# Changing a minibinder against a Bartonella immunity protein

The starting design was a 64-residue minibinder modelled against an Imm8 family immunity protein from an unclassified Bartonella. All structures and binding effects described here were computed, not measured.

Target sequence: MPKKYTKLISKQLEIKGFHCSDIDNIEKWKPLDNCVFYSLDMYIGYRGEDGSDIYSVMIATREGIAQLKHNNLNRPYKIILIEKYSWQKVKDIIQNILSNAKQIISQIDAQLYLCQYFSWEYEGMINR

Starting design: QTKFNIIVYEGGKQYAFTIFYDPKTKEAELIKVILIDGDKNDDPDDEELQKLFEEVVEIILKAN

Modelled complex:
């Protein structure tokens, strides 16, 4: 009984929503050309549970990444680089990252996995 | 020194690069690469990895 149900105890990561401060209605936004560069906020929680944490990642194309300035030396840049921009591609890439998470049992497991690819809202905070 | 974690989608595969970049010397150092493969388990050979790393470094250099 116990070993089979270890995977049933493991939680599945789920995106609860997307937000972009600079672009209203990011899911319907269509750029004028392939020069794309923006920060995407993701509300990530567990399937079947309320609540989420905010993670972010920069979305860029080769043409758009030139807008990045090397000014933030305290934190790593987290970037998803896409050859040809579409919202569906952004979603597909992020969902693939979440689906490759294995054995997420605790919040710490989730944080450690997600922080490999995204910036966590409270990353670097010391009790505030 | 600036740290980059860059996810690249190429040839149906997702790669996660960890790179240290020194903007003063314009030098990049590959620290780590992970293949995030939902559908395939193939690791890139050394030649494929080197080519992809060089493309990523070129992109970082364009980020003034």
């Amino acid at each position: 009984m116990p070993k089979k149900y270890t995977k049933l105890i493991s939680k599945q990561l789920e995106i609860k929503g997307f937000h972009c401060s600079d672009i209203d209605n990011i899911e319907k936004w269509k750029p004028l050309d392939n020069c794309v560069f923006y920060s995407l906020d993701m509300y990530i929680g567990y399937r079947g549970e309320d609540g989420s944490d905010i993670y972010s990642v920069m979305i860029a194309t080769r043409e758009g990444i030139a807008q990045l300035k090397h000014n933030n030396l305290n934190r790593p840049y987290k970037i998803i680089l896409i050859e040809k921009y579409s919202w569906q591609k952004v979603k597909d890439i992020i969902q693939n990252i979440l689906s490759n998470a294995k054995q997420i049992i605790s919040q710490i497991d989730a944080q450690l996995y997600l922080c490999q690819y995204f910036s966590w809202e409270y990353e670097g905070m010391i009790n505030r | 020194q600036t740290k980059f974690n860059i996810i690249v989608y190429e040839g149906g595969k997702q790669y996660a690069f960890t790179i240290f970049y020194d903007p003063k010397t314009k030098e990049a150092e590959l620290i780590k690469v992970i293949l995030i493969d939902g559908d395939k388990n193939d690791d890139p050979d050394d030649e494929e990895l080197q080519k992809l790393f060089e493309e990523v470094v070129e992109i970082i250099l364009k980020a003034n």

The binder's first strand lay alongside a target strand, its backbone hydrogen-bonded to the target's Tyr77, Ile79 and Leu81. Its second strand reached target Ile93, Asn96 and Tyr117, while its helix rested against target Arg62, Ile65 and Leu68. This design was the first baseline, the best so far against which a change was judged.

## Step 1: N64H

The binder's last residue, Asn64, grazed target Ala66, Leu68 and His70. When histidine was introduced, predicted binding stayed about the same. His64 only brushed target His70, so one marginal contact had apparently replaced another, and asparagine stayed.

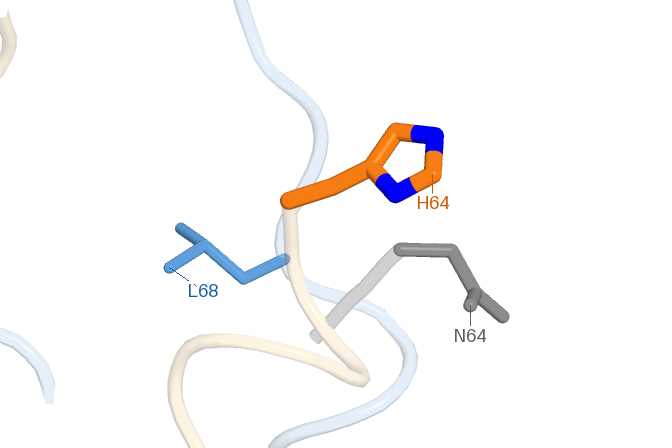
N64H near target Leu68, with the old side chain in gray, the new one in orange and the target in blue. In every panel, a dashed line is a polar contact in that particular model; the discussion ignores those that don't recur across predictions.

## Step 2: T2I

Thr2, at the start of the binder's first strand, leaned on target Tyr77. With isoleucine, the modelled association seemed to improve, and T2I entered the baseline. Ile2 also reached target His70 and Leu73, suggesting that a larger, nonpolar side chain covered this patch better. Binder Asn64 gained backbone hydrogen bonds to target Leu68 and His70.

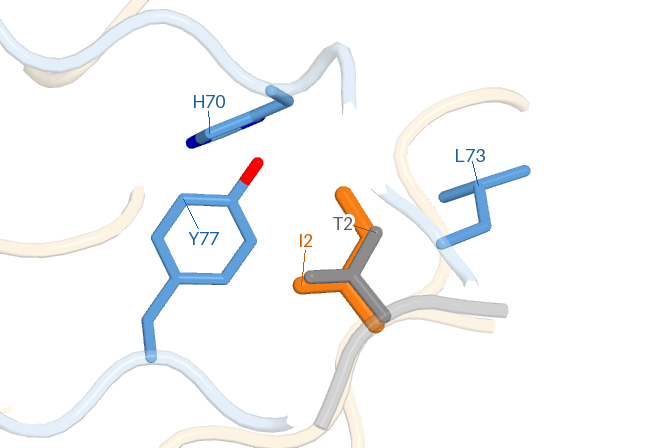
T2I with target His70, Leu73 and Tyr77.

## Step 3: I7P

Binder Ile7, in the first strand, formed backbone hydrogen bonds with target Ile79 and Leu81 and touched Ile80 and Tyr117. Swapping in proline gave a far weaker predicted binder, which was set aside. No reliable bound arrangement emerged. Proline lacks an amide hydrogen and restricts the backbone, so it probably disrupted the strand pairing.

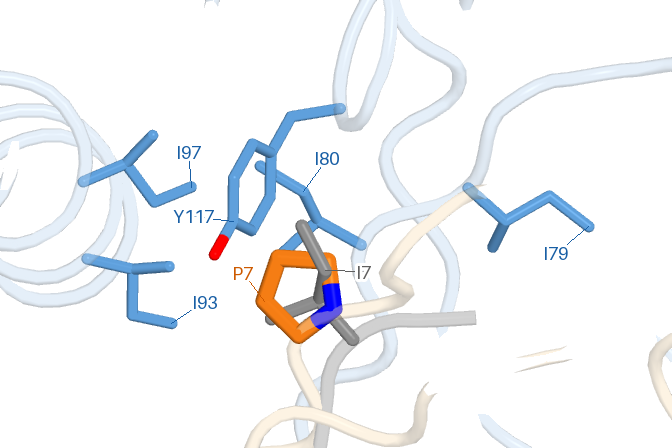
I7P with target Ile79, Ile80, Ile93, Ile97 and Tyr117.

## Step 4: F4M

On the same binder strand, Phe4 sat among target Leu68, His70, Tyr77 and Ile79. With methionine, the binder was predicted to bind less avidly, so phenylalanine remained. Met4 retained only the Tyr77 contact, suggesting that a slender, flexible chain could not fill the space as an aromatic ring did.

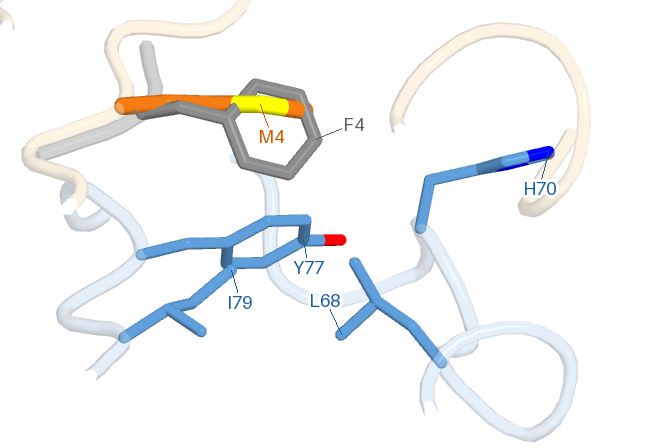
F4M with target Leu68, His70, Tyr77 and Ile79.

## Step 5: A16G

Ala16, in the binder's second strand, rested against target Tyr117. Introducing glycine weakened computed binding, and the change was dropped. Gly16 made no lasting target contact, and gains elsewhere, including a salt bridge from binder Glu10 to target Arg62, did not compensate. Removing the methyl group probably cost packing and loosened the strand.

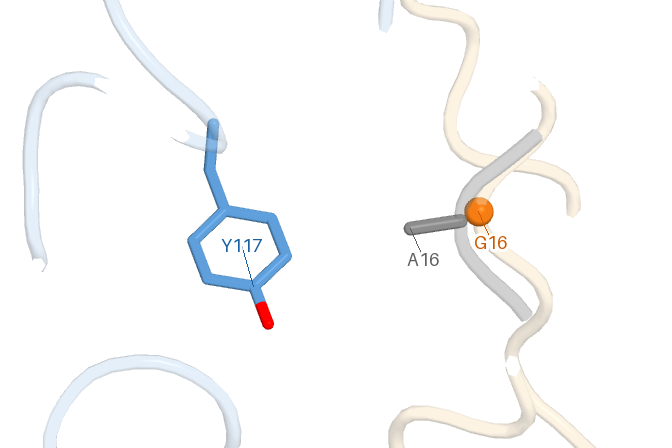
A16G beside target Tyr117.

## Step 6: I34L

Ile34, in the binder's third strand, skimmed target Gln116 and Tyr117. With leucine, the predicted association seemed to hold, and the baseline stood. Leu34 met the same residues just as lightly, so branching probably mattered little at this fringe.

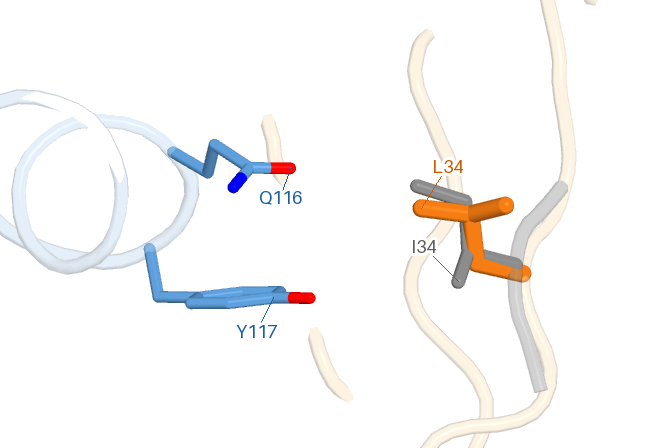
I34L near target Gln116 and Tyr117.

## Step 7: K3H

Lys3, in the binder's first strand, touched target Pro76 and paired its backbone with Tyr77. Swapping in histidine left predicted binding much like that of the baseline, which kept lysine. His3 preserved both interactions, consistent with a position that worked largely through its backbone.

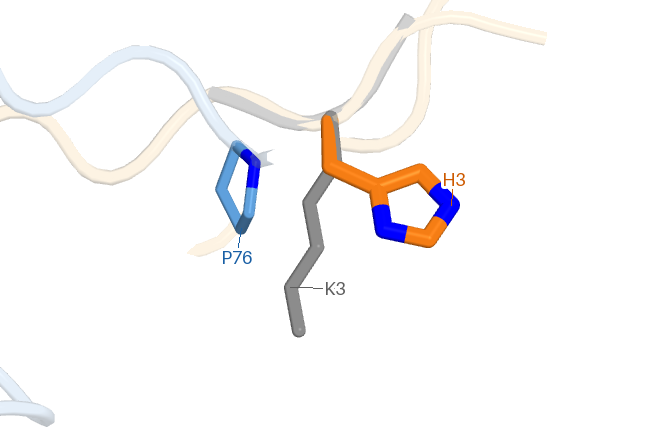
K3H beside target Pro76.

## Step 8: I7L

Leucine was tried in place of binder Ile7, whose side chain lay against target Ile80 and Tyr117. The variant was expected to bind less avidly and was not kept. Leu7 preserved the strand pairing and both contacts and added target Ile97, while binder Ile2 lost target Leu73. These contacts did not clearly explain the decline; leucine's branch, farther from the backbone, may have fitted awkwardly.

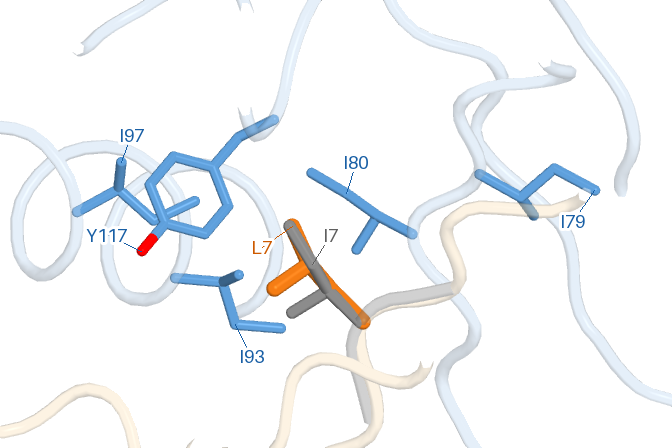
I7L with target Ile79, Ile80, Ile93, Ile97 and Tyr117.

## Step 9: I7M

Binder Ile7, still against target Ile80 and Tyr117, was next changed to methionine. Predicted binding stayed about the same, and isoleucine was retained. Met7 made the same contacts as leucine had, including target Ile97. Isoleucine's branching was therefore not essential, and an unbranched chain perhaps adapted where leucine's forked end could not.

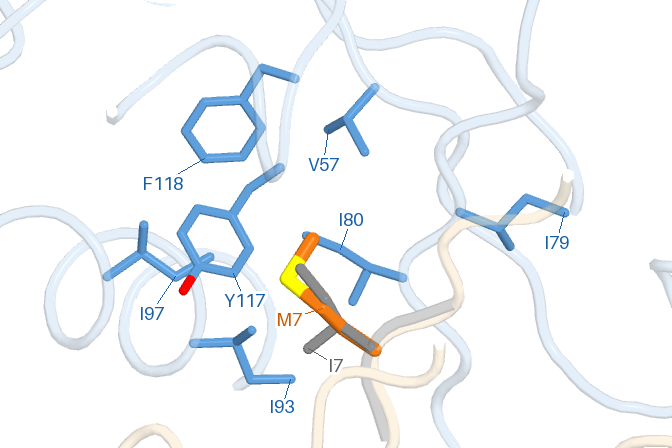
I7M with target Val57, Ile79, Ile80, Ile93, Ile97, Tyr117 and Phe118.

## Step 10: N5T

Asn5, midway along the binder's first strand, made backbone hydrogen bonds with target Tyr77 and Ile79 and touched Lys78. With threonine, the computed association seemed to improve, and N5T joined T2I in the baseline. Thr5 had the same partners, so contacts alone did not account for the gain. Threonine favors strands more than asparagine does and may have steadied the pairing.

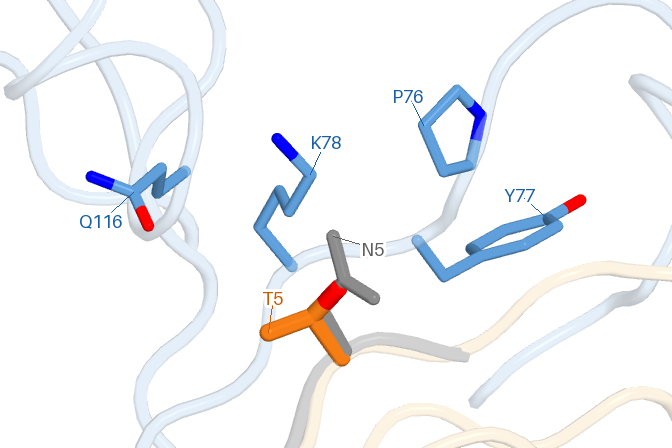
N5T with target Pro76, Tyr77, Lys78 and Gln116.

## Step 11: F4Y

Binder Phe4 now lay against target Leu68, Tyr77 and Ile79. Swapping in tyrosine produced a stronger predicted binder, and F4Y was carried forward. Tyr4 kept the Tyr77 and Ile79 contacts and formed a hydrogen bond to target His70. A ring bearing a hydroxyl probably suited this partly polar site, even though binder residues 4, 63 and 64 lost their contacts with target Leu68.

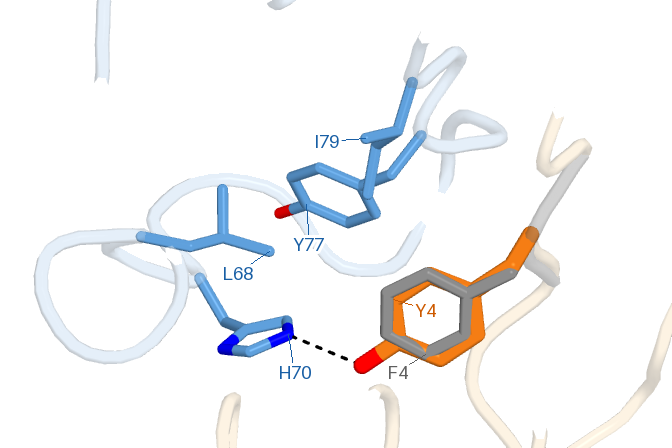
F4Y with target Leu68, His70, Tyr77 and Ile79.

## Step 12: Q1M

The binder's first residue, Gln1, made only glancing contact with target Leu73. With methionine, the binder was predicted to bind much as before, and the baseline stood. Met1 engaged Leu73 no more closely, probably because the chain end was too loose to exploit a nonpolar side chain.

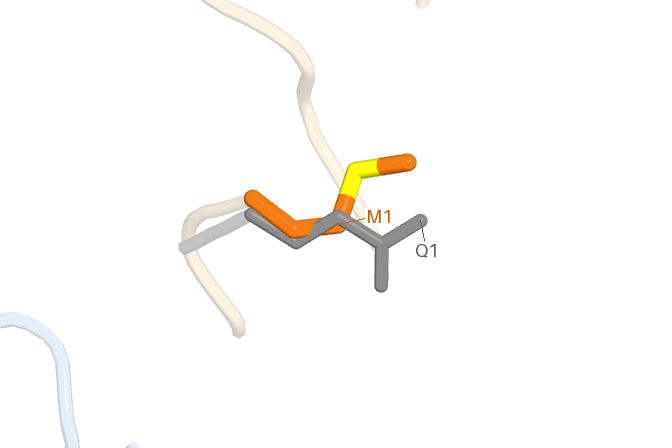
Q1M, with no target residue close enough to be drawn.

## Step 13: I7L

Leucine again replaced binder Ile7, which still touched target Ile80 and Tyr117, this time in a baseline carrying N5T and F4Y. Predicted binding weakened greatly, and the change was rejected. The binder could not be placed reliably, leaving no contacts to interpret. The loss exceeded that in step 8, perhaps because the altered strand had less freedom to accommodate leucine's shape.

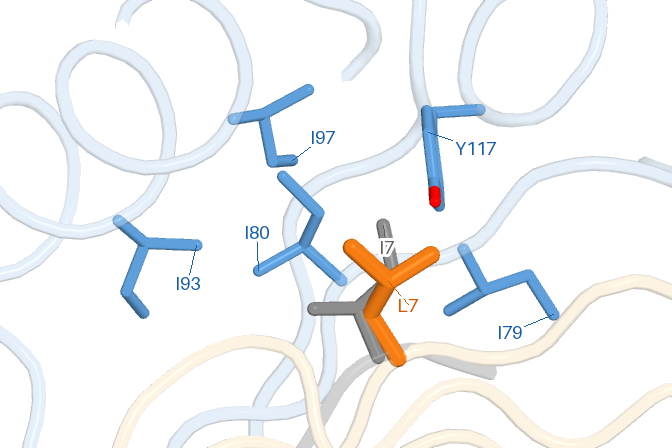
I7L among target Ile79, Ile80, Ile93, Ile97 and Tyr117.

## Step 14: K3Q

Binder Lys3 still met target Pro76 and hydrogen-bonded to the backbone of Tyr77. With glutamine, the modelled association seemed to hold, and lysine stayed. Gln3 kept both interactions, as histidine had, suggesting that a positive charge was unnecessary here.

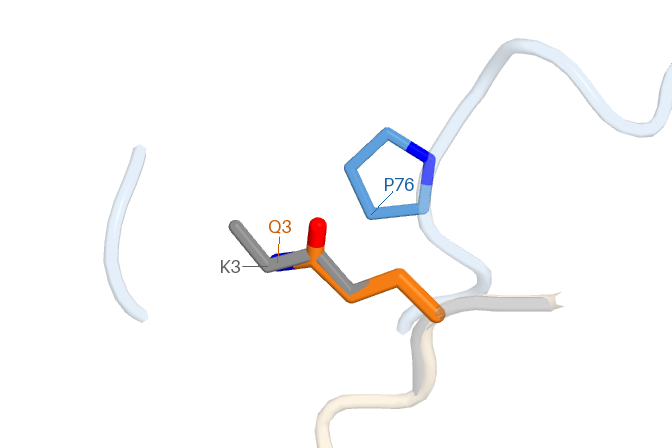
K3Q beside target Pro76.

## Step 15: N41D

Asn41 lay in a binder loop without persistent target contact. Swapping in aspartate gave about the same predicted binding, so the baseline was unchanged. Asp41 also stayed clear of the target, and its charge was presumably too remote to matter.

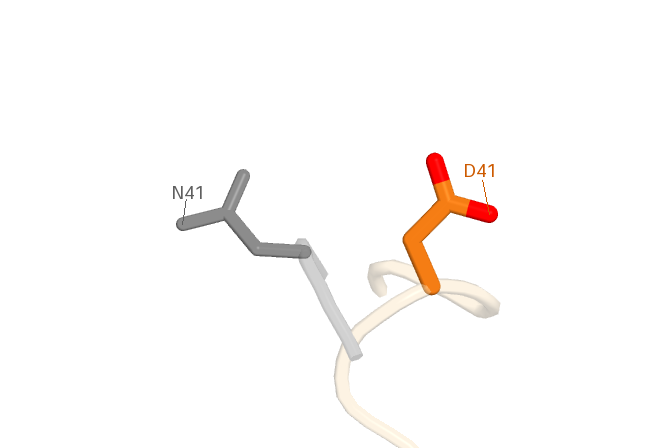
N41D, with the old binder laid onto the new pose and no target residue close enough to be drawn.

## Step 16: I59K

Ile59, on the binder's helix, nestled against target Arg62, Ile65 and Leu81. With lysine, the binder was expected to bind far less avidly, and isoleucine remained. Lys59 lost that packing and brought a positive charge near Arg62. Repulsion and lost hydrophobic contact probably both contributed.

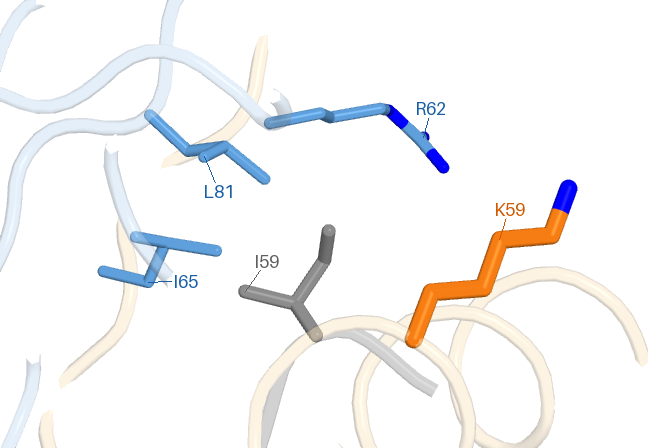
I59K with target Arg62, Ile65 and Leu81.

## Step 17: Q14H

Gln14, in the binder's second strand, lay against target Ile93 and Asn96, hydrogen-bonding to Asn96 and to the backbone of Ile93. When histidine was introduced, computed binding weakened sharply, and glutamine was kept. His14 preserved these interactions except the bond to the Ile93 backbone. The rigid ring probably could not reproduce the reach of glutamine's amide.

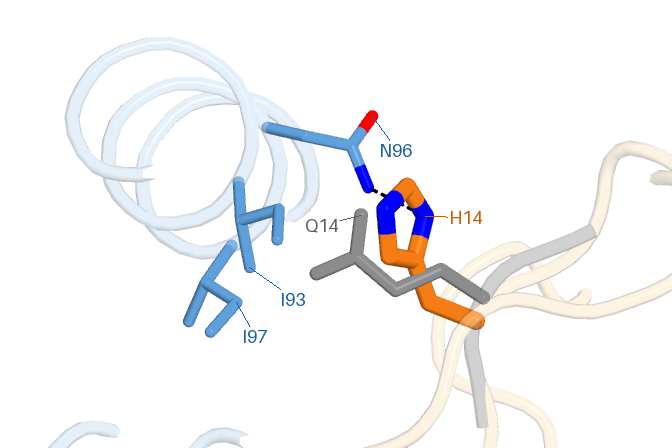
Q14H with target Ile93, Asn96 and Ile97.

## The design with T2I, F4Y and N5T

The best design combined these three changes, all in the first strand. It was predicted to bind far better than the starting design, and its interface was modelled with confidence.

Final design: QIKYTIIVYEGGKQYAFTIFYDPKTKEAELIKVILIDGDKNDDPDDEELQKLFEEVVEIILKAN

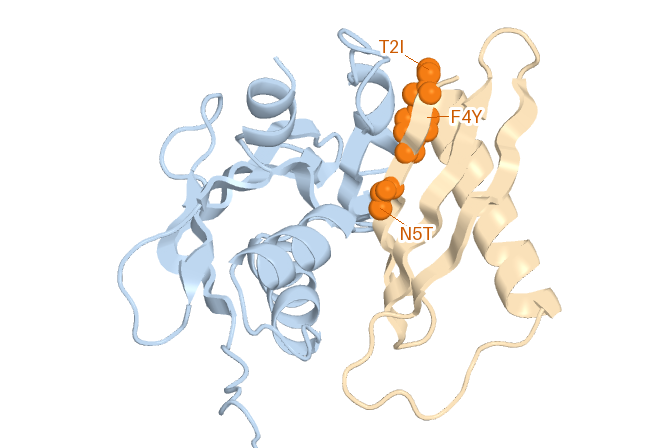
The final complex, with the target in pale blue, the binder in pale orange and side chains that differ from the start as orange spheres.

## What this target wants from a binder

The predictions favored a binder strand whose positions 3, 5 and 7 paired with the backbone of target Tyr77, Ile79 and Leu81. Along it, they preferred nonpolar isoleucine at position 2, an aromatic ring able to hydrogen-bond to target His70 at position 4, strand-forming threonine at position 5, and isoleucine or methionine at position 7. Beyond that strand, they favored glutamine at position 14 for its hydrogen bonds, alanine at position 16 against target Tyr117, and a hydrophobic side chain at position 59.

The predictions disfavored proline or leucine at binder position 7, methionine at 4, histidine at 14, glycine at 16, and a positive charge at 59 beside target Arg62. The side chains tried at positions 1, 3, 34, 41 and 64 made little predicted difference.